The binder covers a mostly helical patch on a calponin-homology (CH) domain-containing protein from Annelida. The patch has a hydrophobic middle, with a histidine-bearing loop and acidic side chains around it.

Target: MANYKAKKAGMNLAEQKKLDEKYDQEEKNGTPERVMVWLNEVLGSDHPKCINSTWRKLQYWMRDGVLLCKFVNKLREAAGQAPVKFQGNAHIPLVAMDNIEAFNKAAVEYGLDSSFTFSSQDLYDGQKAAFCKVIICLHQLGLIANSKSFAPAYKEAS

Starting binder, 73 residues: SEEEKEEKELLKRLEALYFNATPEEQKQIFQLMKEVKEAYKKAGKKGNPKVRIALLKELNEKVKKFLKENRQQ

Predicted complex (target, then binder):
Amino acid sequence: MANYKAKKAGMNLAEQKKLDEKYDQEEKNGTPERVMVWLNEVLGSDHPKCINSTWRKLQYWMRDGVLLCKFVNKLREAAGQAPVKFQGNAHIPLVAMDNIEAFNKAAVEYGLDSSFTFSSQDLYDGQKAAFCKVIICLHQLGLIANSKSFAPAYKEAS
Amino acid sequence: SEEEKEEKELLKRLEALYFNATPEEQKQIFQLMKEVKEAYKKAGKKGNPKVRIALLKELNEKVKKFLKENRQQ
Repeated sequence: MANYKAKKAGMNLAEQKKLDEKYDQEEKNGTPERVMVWLNEVLGSDHPKCINSTWRKLQYWMRDGVLLCKFVNKLREAAGQAPVKFQGNAHIPLVAMDNIEAFNKAAVEYGLDSSFTFSSQDLYDGQKAAFCKVIICLHQLGLIANSKSFAPAYKEAS
Repeated sequence: SEEEKEEKELLKRLEALYFNATPEEQKQIFQLMKEVKEAYKKAGKKGNPKVRIALLKELNEKVKKFLKENRQQ
């Protein structure tokens, strides 16, 4: 298998542009902002709020998986599921990966189709296009939570 | 405990290596961490700090070796 540098050397430029366009489409649809607002509402004072829905700001806000584990535990509690354990102090990817994987597993147990999960690398070290998977995952969770009458409701777009 | 202190120190050394690396080096270090992650997680569930410490020591050495070799090109 080619090493990381060889795989990255120029061959992905057209692909990166196309994947960046997908995030831009979601941004035009308002999806990242609606997800951010919902997460803030669900978490309340349990986690610092984000007010900037640009992809890099959202990525940094979610990066260590702590927010996501706290969030999914709110969904799980309402559904009668046990909370997932996570490390509140996730300074490096080694620890953050565990949080992110715990989130994705918990989301599937809540009802998310496994096709909407994302890798820990997509969130921790991914660029805009990889982060788009995270936003789509959370959007789909919002739809599932609405179908279960979870409050506060996720605001869907037309 | 002495083992918890050693584990925290090894994690801090790994943190320094990671965050002082270039973005391109960080992607490779991420892969090295990913290779160890399942064994590290299992050792944590079993409450086996000696195995966790051994894994972290090995990981630290691999990261240092990669950085040394990468920067000598």

All structures and binding outcomes here come from computational prediction, not from measurement.

At the start, the binder's first helix meets the target's His91 and Ile92. Its second helix crosses the target's Pro93, Leu94 and Met97 and reaches the acidic Asp98, Glu101 and Asp125. Each trial swaps binder residues in the running best, which changes only when a variant beats it.

In the first trial, Gln28→Met with Met33→Ile is predicted to come out far behind the running best. Gln28 has no steady contact, whereas Met33 rests on the target's Pro93 and Leu94. The variant cannot be placed reliably. Branched isoleucine may fit less well than flexible methionine, but neither swap is tested alone.

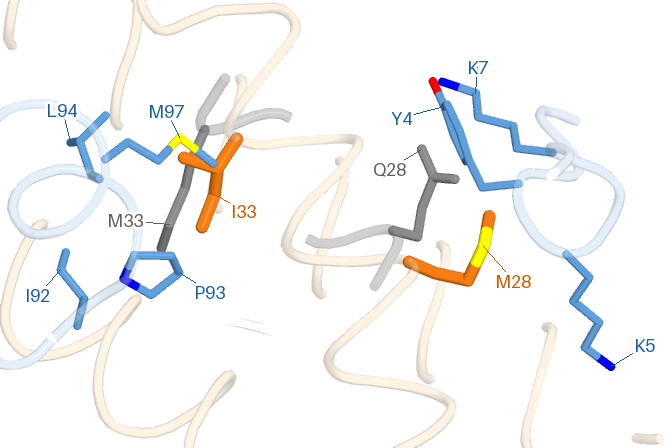
Met33→Ile and Gln28→Met with target residues including Pro93 and Leu94; in close-ups, old side chains are gray, new ones orange and target residues blue. Here and below, any dashes link polar atoms that lie close in one sampled model; the text goes by what most predictions agree on, which may be fewer bonds.

The variant with Leu11→Phe, Lys27→Phe and Lys37→Asp shows a predicted loss in affinity, and its position on the target is uncertain. Leu11 only grazes the target, but Lys27 forms a salt bridge with the target's Asp125, and Lys37 with Asp98 and Glu101. Aspartate at 37 would face like charges, one plausible cause.

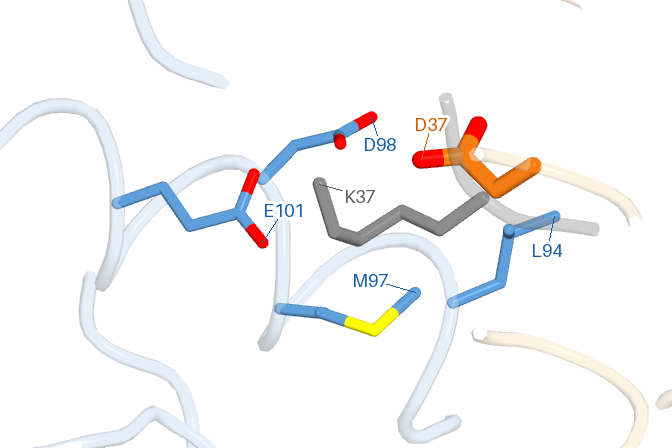
Lys37→Asp with the target's Leu94, Met97, Asp98 and Glu101.

Following Phe30→Asn, the target is expected to be bound far worse. The phenylalanine lies against the target's Pro93, Met97, Gln121, Tyr124 and Asp125, and without it no dependable binding arrangement emerges. Small, polar asparagine probably cannot replace that broad nonpolar surface.

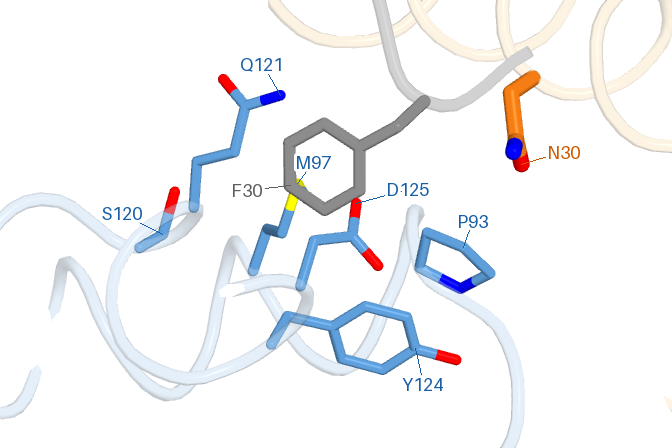
Phe30→Asn among the target's Pro93, Met97, Gln121, Tyr124 and Asp125.

Glu7→Lys with Lys27→Val brings a predicted gain in affinity. Neither new residue touches the target steadily, and the bridge to Asp125 disappears. The binder shifts, however: its Leu11 reaches Val95, its Tyr18 reaches Ile92, its Arg52 pairs with Asp98, and its Glu38 escapes the like charge of Glu101. This reseating may outweigh the lost contacts. Both swaps are carried forward.

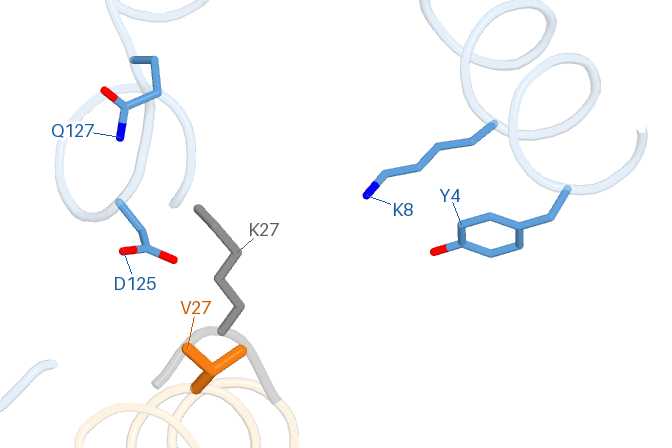
Lys27→Val with the target's Tyr4, Lys8, Asp125 and Gln127.

After Leu11→Trp, the binder is predicted to show a large loss in affinity. Leu11 now sits against the target's Val95, and the tryptophan variant finds no clear placement. The bulky ring probably needs more room than this spot offers.

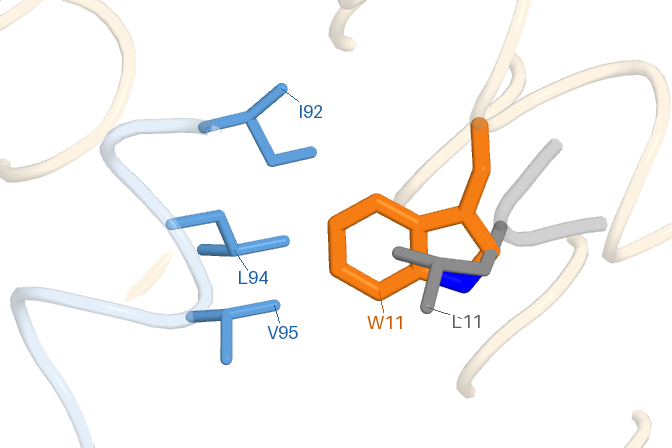
Leu11→Trp with the target's Ile92, Leu94 and Val95.

Modelled binding with Leu14→Ala and Lys34→Tyr worsens sharply. Tyr34 keeps the lysine's contact with the target's Met97, but Ala14 loses the leucine's contact with Ile92. The binder shifts, taking its Phe19 off His91 and returning its Glu38 to the vicinity of Glu101. Shortening residue 14 is a reasonable suspect, though unproven.

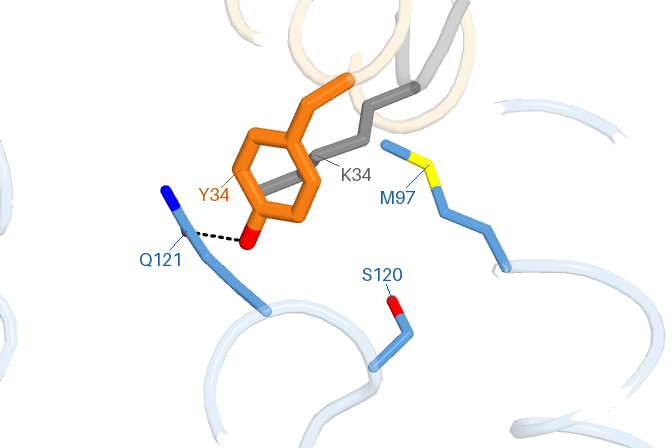
Lys34→Tyr with the target's Met97, Ser120 and Gln121.

If Phe30→Arg and Met33→Trp are tested together, they should come out far behind the running best, by prediction. Both original residues lie on the target's Pro93, and the variant has no trustworthy placement. Adding charge and bulk to this hydrophobic centre probably disrupts its fit.

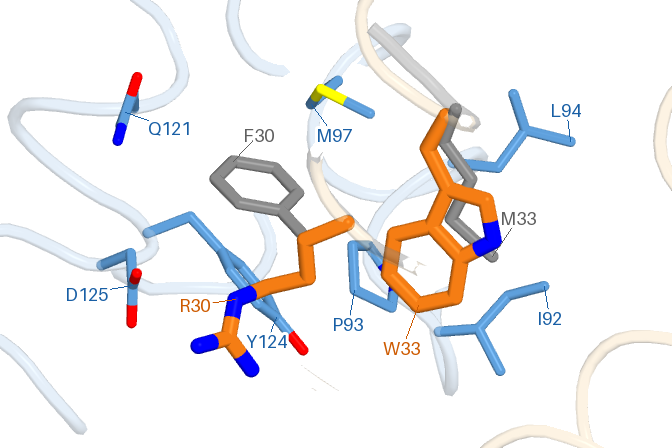
Met33→Trp and Phe30→Arg laid onto the earlier design's pose, with target residues including Pro93, Leu94 and Tyr124.

The variant Phe19→Asp shows a predicted gain in affinity. Phenylalanine leans on the target's His91 and Ile92; aspartate instead hydrogen-bonds to His91, and the binder's Glu15 regains contact with that histidine. This loop residue seems to suit a polar partner. Asp19 joins the running best.

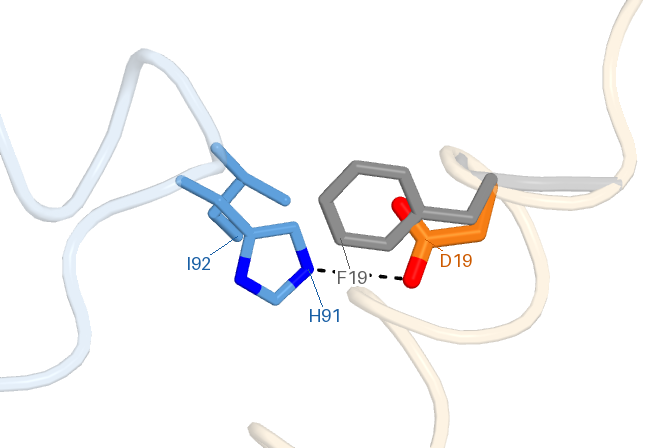
Phe19→Asp with the target's His91 and Ile92, the old binder laid onto the new pose.

Following Glu38→Asp, the target is expected to be bound much more weakly. Neither side chain contacts it steadily, yet the binder's Leu11, Leu14 and Lys34 lose touch with Val95, Ile92 and Met97, respectively. Local contacts do not explain these distant losses.

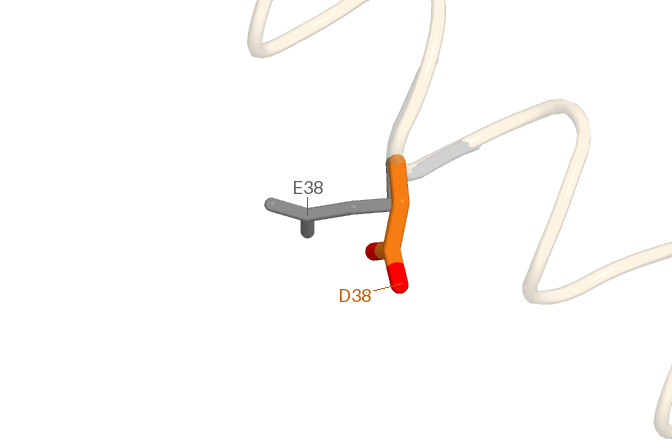
Glu38→Asp, the old binder laid onto the new pose, with no target residue close enough to draw.

Ala21→Met, Glu38→Asp and Lys45→Leu together give a predicted affinity gain. None of these positions has a steady target contact before or after. Elsewhere, the binder's Phe30 gains Gln121 and its Lys41 forms a salt bridge with Glu101, while Leu11 leaves Val95. Since Asp38 alone fares badly, its effect appears to depend on the accompanying swaps. All three are carried forward.

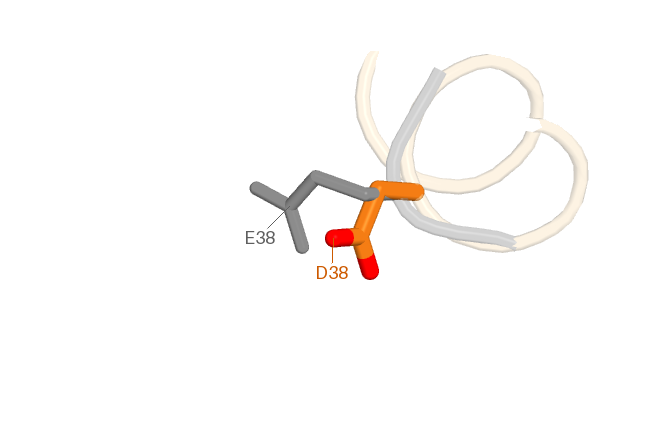
Glu38→Asp, with the old binder overlaid on the new pose and no target residue near enough to show.

After Leu11→Tyr, Phe30→Ile and Leu59→Phe, the binder is expected to lose a great deal of affinity, and its placement becomes unreliable. The swaps enlarge Leu11 beside the target's Ile92 and Val95, remove the central ring, and enlarge Leu59 against the target's Leu94. All remain largely hydrophobic, suggesting that shape matters too.

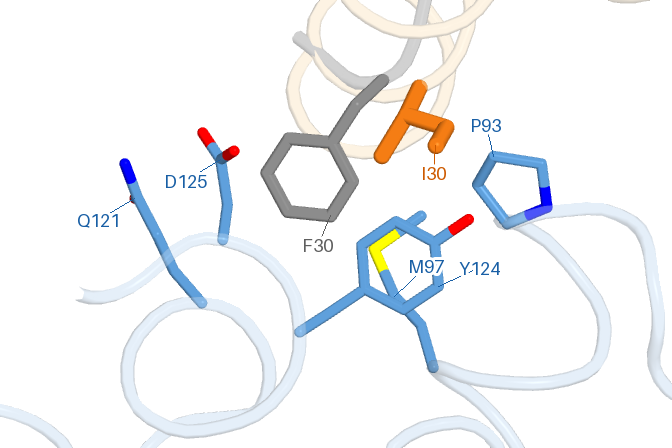
Phe30→Ile laid onto the earlier design's pose, with target residues including Pro93, Met97 and Tyr124.

Predicted binding with Asp19→His, Lys34→Tyr and Lys37→Phe holds about level. His19 hydrogen-bonds to the backbone of the target's His91, and Tyr34 keeps the contacts with Met97 and Gln121. Phe37 gives up the salt bridges but lies along Leu94, Met97, Asp98 and Glu101, so packing may compensate for lost charge pairing. The running best stays unchanged.

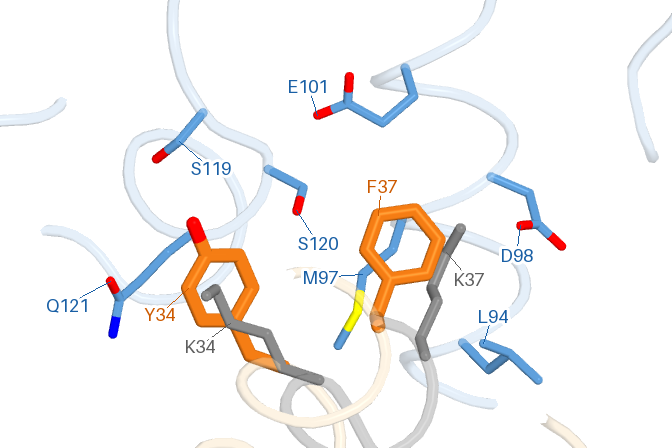
Lys37→Phe and Lys34→Tyr with target residues including Met97, Asp98, Glu101 and Gln121.

Phe30→Arg with Gln31→Asn is predicted to come out far behind the running best. Asn31 hydrogen-bonds to the target's Gln121, which glutamine only brushes, and Arg30 pairs with Asp125. However, the arginine loses the ring's contacts with Met97 and Gln121 and approaches the target's positive Arg63, while the binder's Lys41 bridge breaks. The new polar bonds apparently cannot cover these costs.

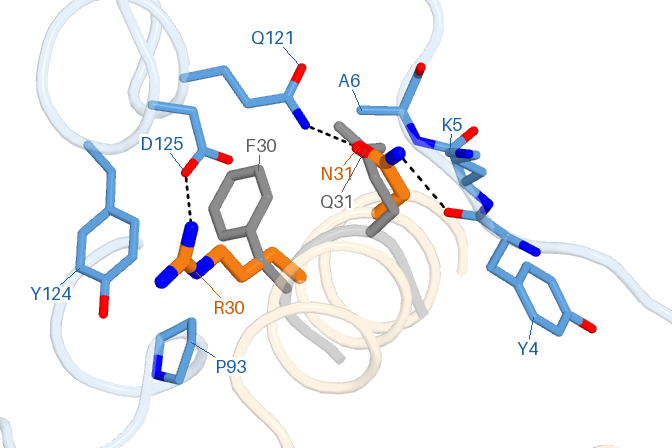
Phe30→Arg and Gln31→Asn with target residues including Pro93, Gln121, Tyr124 and Asp125.

The variant with Glu15→Tyr, Ile29→Tyr and Lys37→Phe shows a large predicted loss in affinity. The binder sits differently: Tyr15 hydrogen-bonds to the backbone of the target's Asn89, Tyr29 to His91, and Phe37 lands on Pro93, without the lysine's bridges to Asp98 and Glu101. Since Phe37 is tolerated in an earlier combination, the tyrosines may drive the rearrangement.

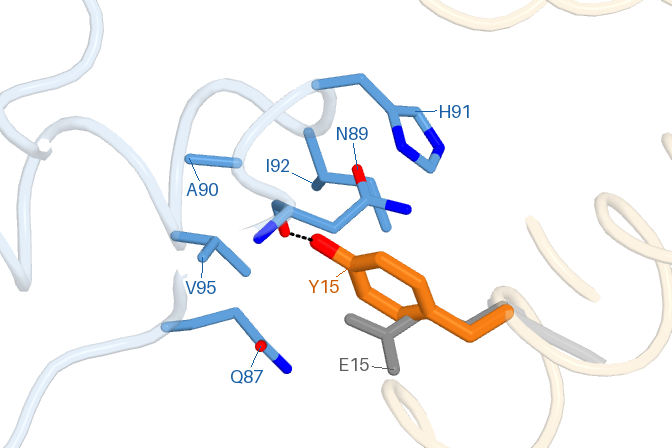
Glu15→Tyr with target residues including Asn89, His91 and Ile92, the old binder laid onto the new pose.

Following Glu15→Asp, Phe30→Arg and Gln31→Arg, the target is expected to be bound far worse. The shorter Asp15 keeps Ile92 but loses His91, and Arg31 makes no steady contact. Arg30 again pairs with Asp125 while losing Met97 and Gln121, and the Lys41 bridge breaks again, which points toward the missing ring.

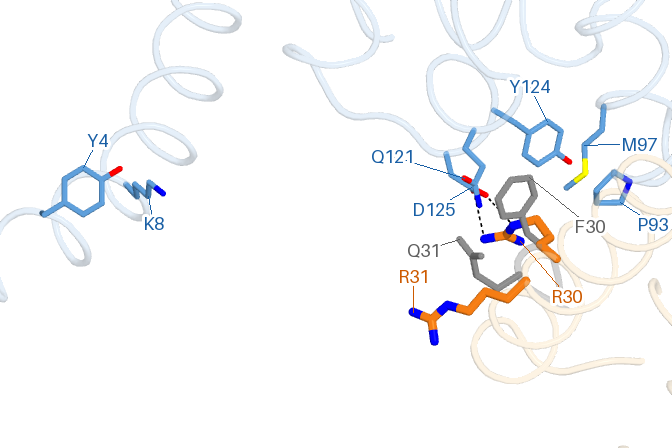
Phe30→Arg and Gln31→Arg with target residues including Met97, Gln121, Tyr124 and Asp125.

Arg13→Lys, Asp38→Glu and Lys62→Ala bring a large predicted affinity loss. Positions 13 and 62 stay clear of the target. The longer Glu38 comes near the target's Glu101, and the binder's Lys41 loses its bridge to that residue. Repulsion may contribute here, although it cannot explain why Asp38 alone fares poorly.

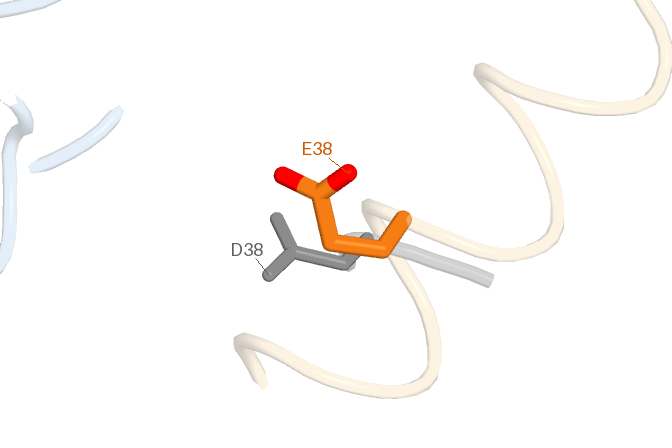
Asp38→Glu, with no target residue close enough to draw.

The best design overall comes from the tenth trial and carries Glu7→Lys, Phe19→Asp, Ala21→Met, Lys27→Val, Glu38→Asp and Lys45→Leu. It is predicted to bind far better than the start, with a confidently modelled interface.

Final binder: SEEEKEKKELLKRLEALYDNMTPEEQVQIFQLMKEVKDAYKKAGLKGNPKVRIALLKELNEKVKKFLKENRQQ

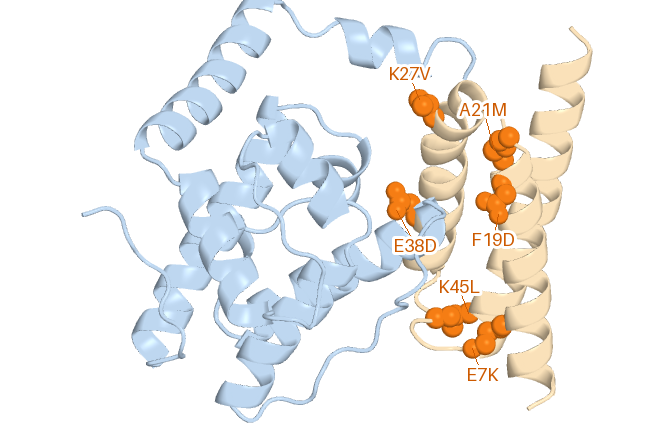
The final complex, with the target pale blue, the binder pale orange and side chains that differ from the start as orange spheres.

The predictions favor a well-fitted hydrophobic centre. The binder's Phe30 spans the target's Pro93, Met97 and Tyr124, and every variant replacing it fares far worse. Around it, the favored design keeps flexible Met33 on Pro93 and Leu94, Leu59 on Leu94, and Leu14 and Tyr18 on Ile92, though these are not tested singly.

At the edges, the predictions favor a hydrogen-bonding residue at binder position 19 for the target's His91, and positive Lys37, Lys41 and Arg52 facing Asp98 and Glu101. Aromatic rings at 34 and 37 are tolerated in one combination, and the bridge from position 27 to Asp125 appears dispensable. The predictions argue against bulky rings at 11, against trading the ring at 30 for a salt bridge and, more tentatively, against acidic side chains that reach toward the target's Asp98 and Glu101.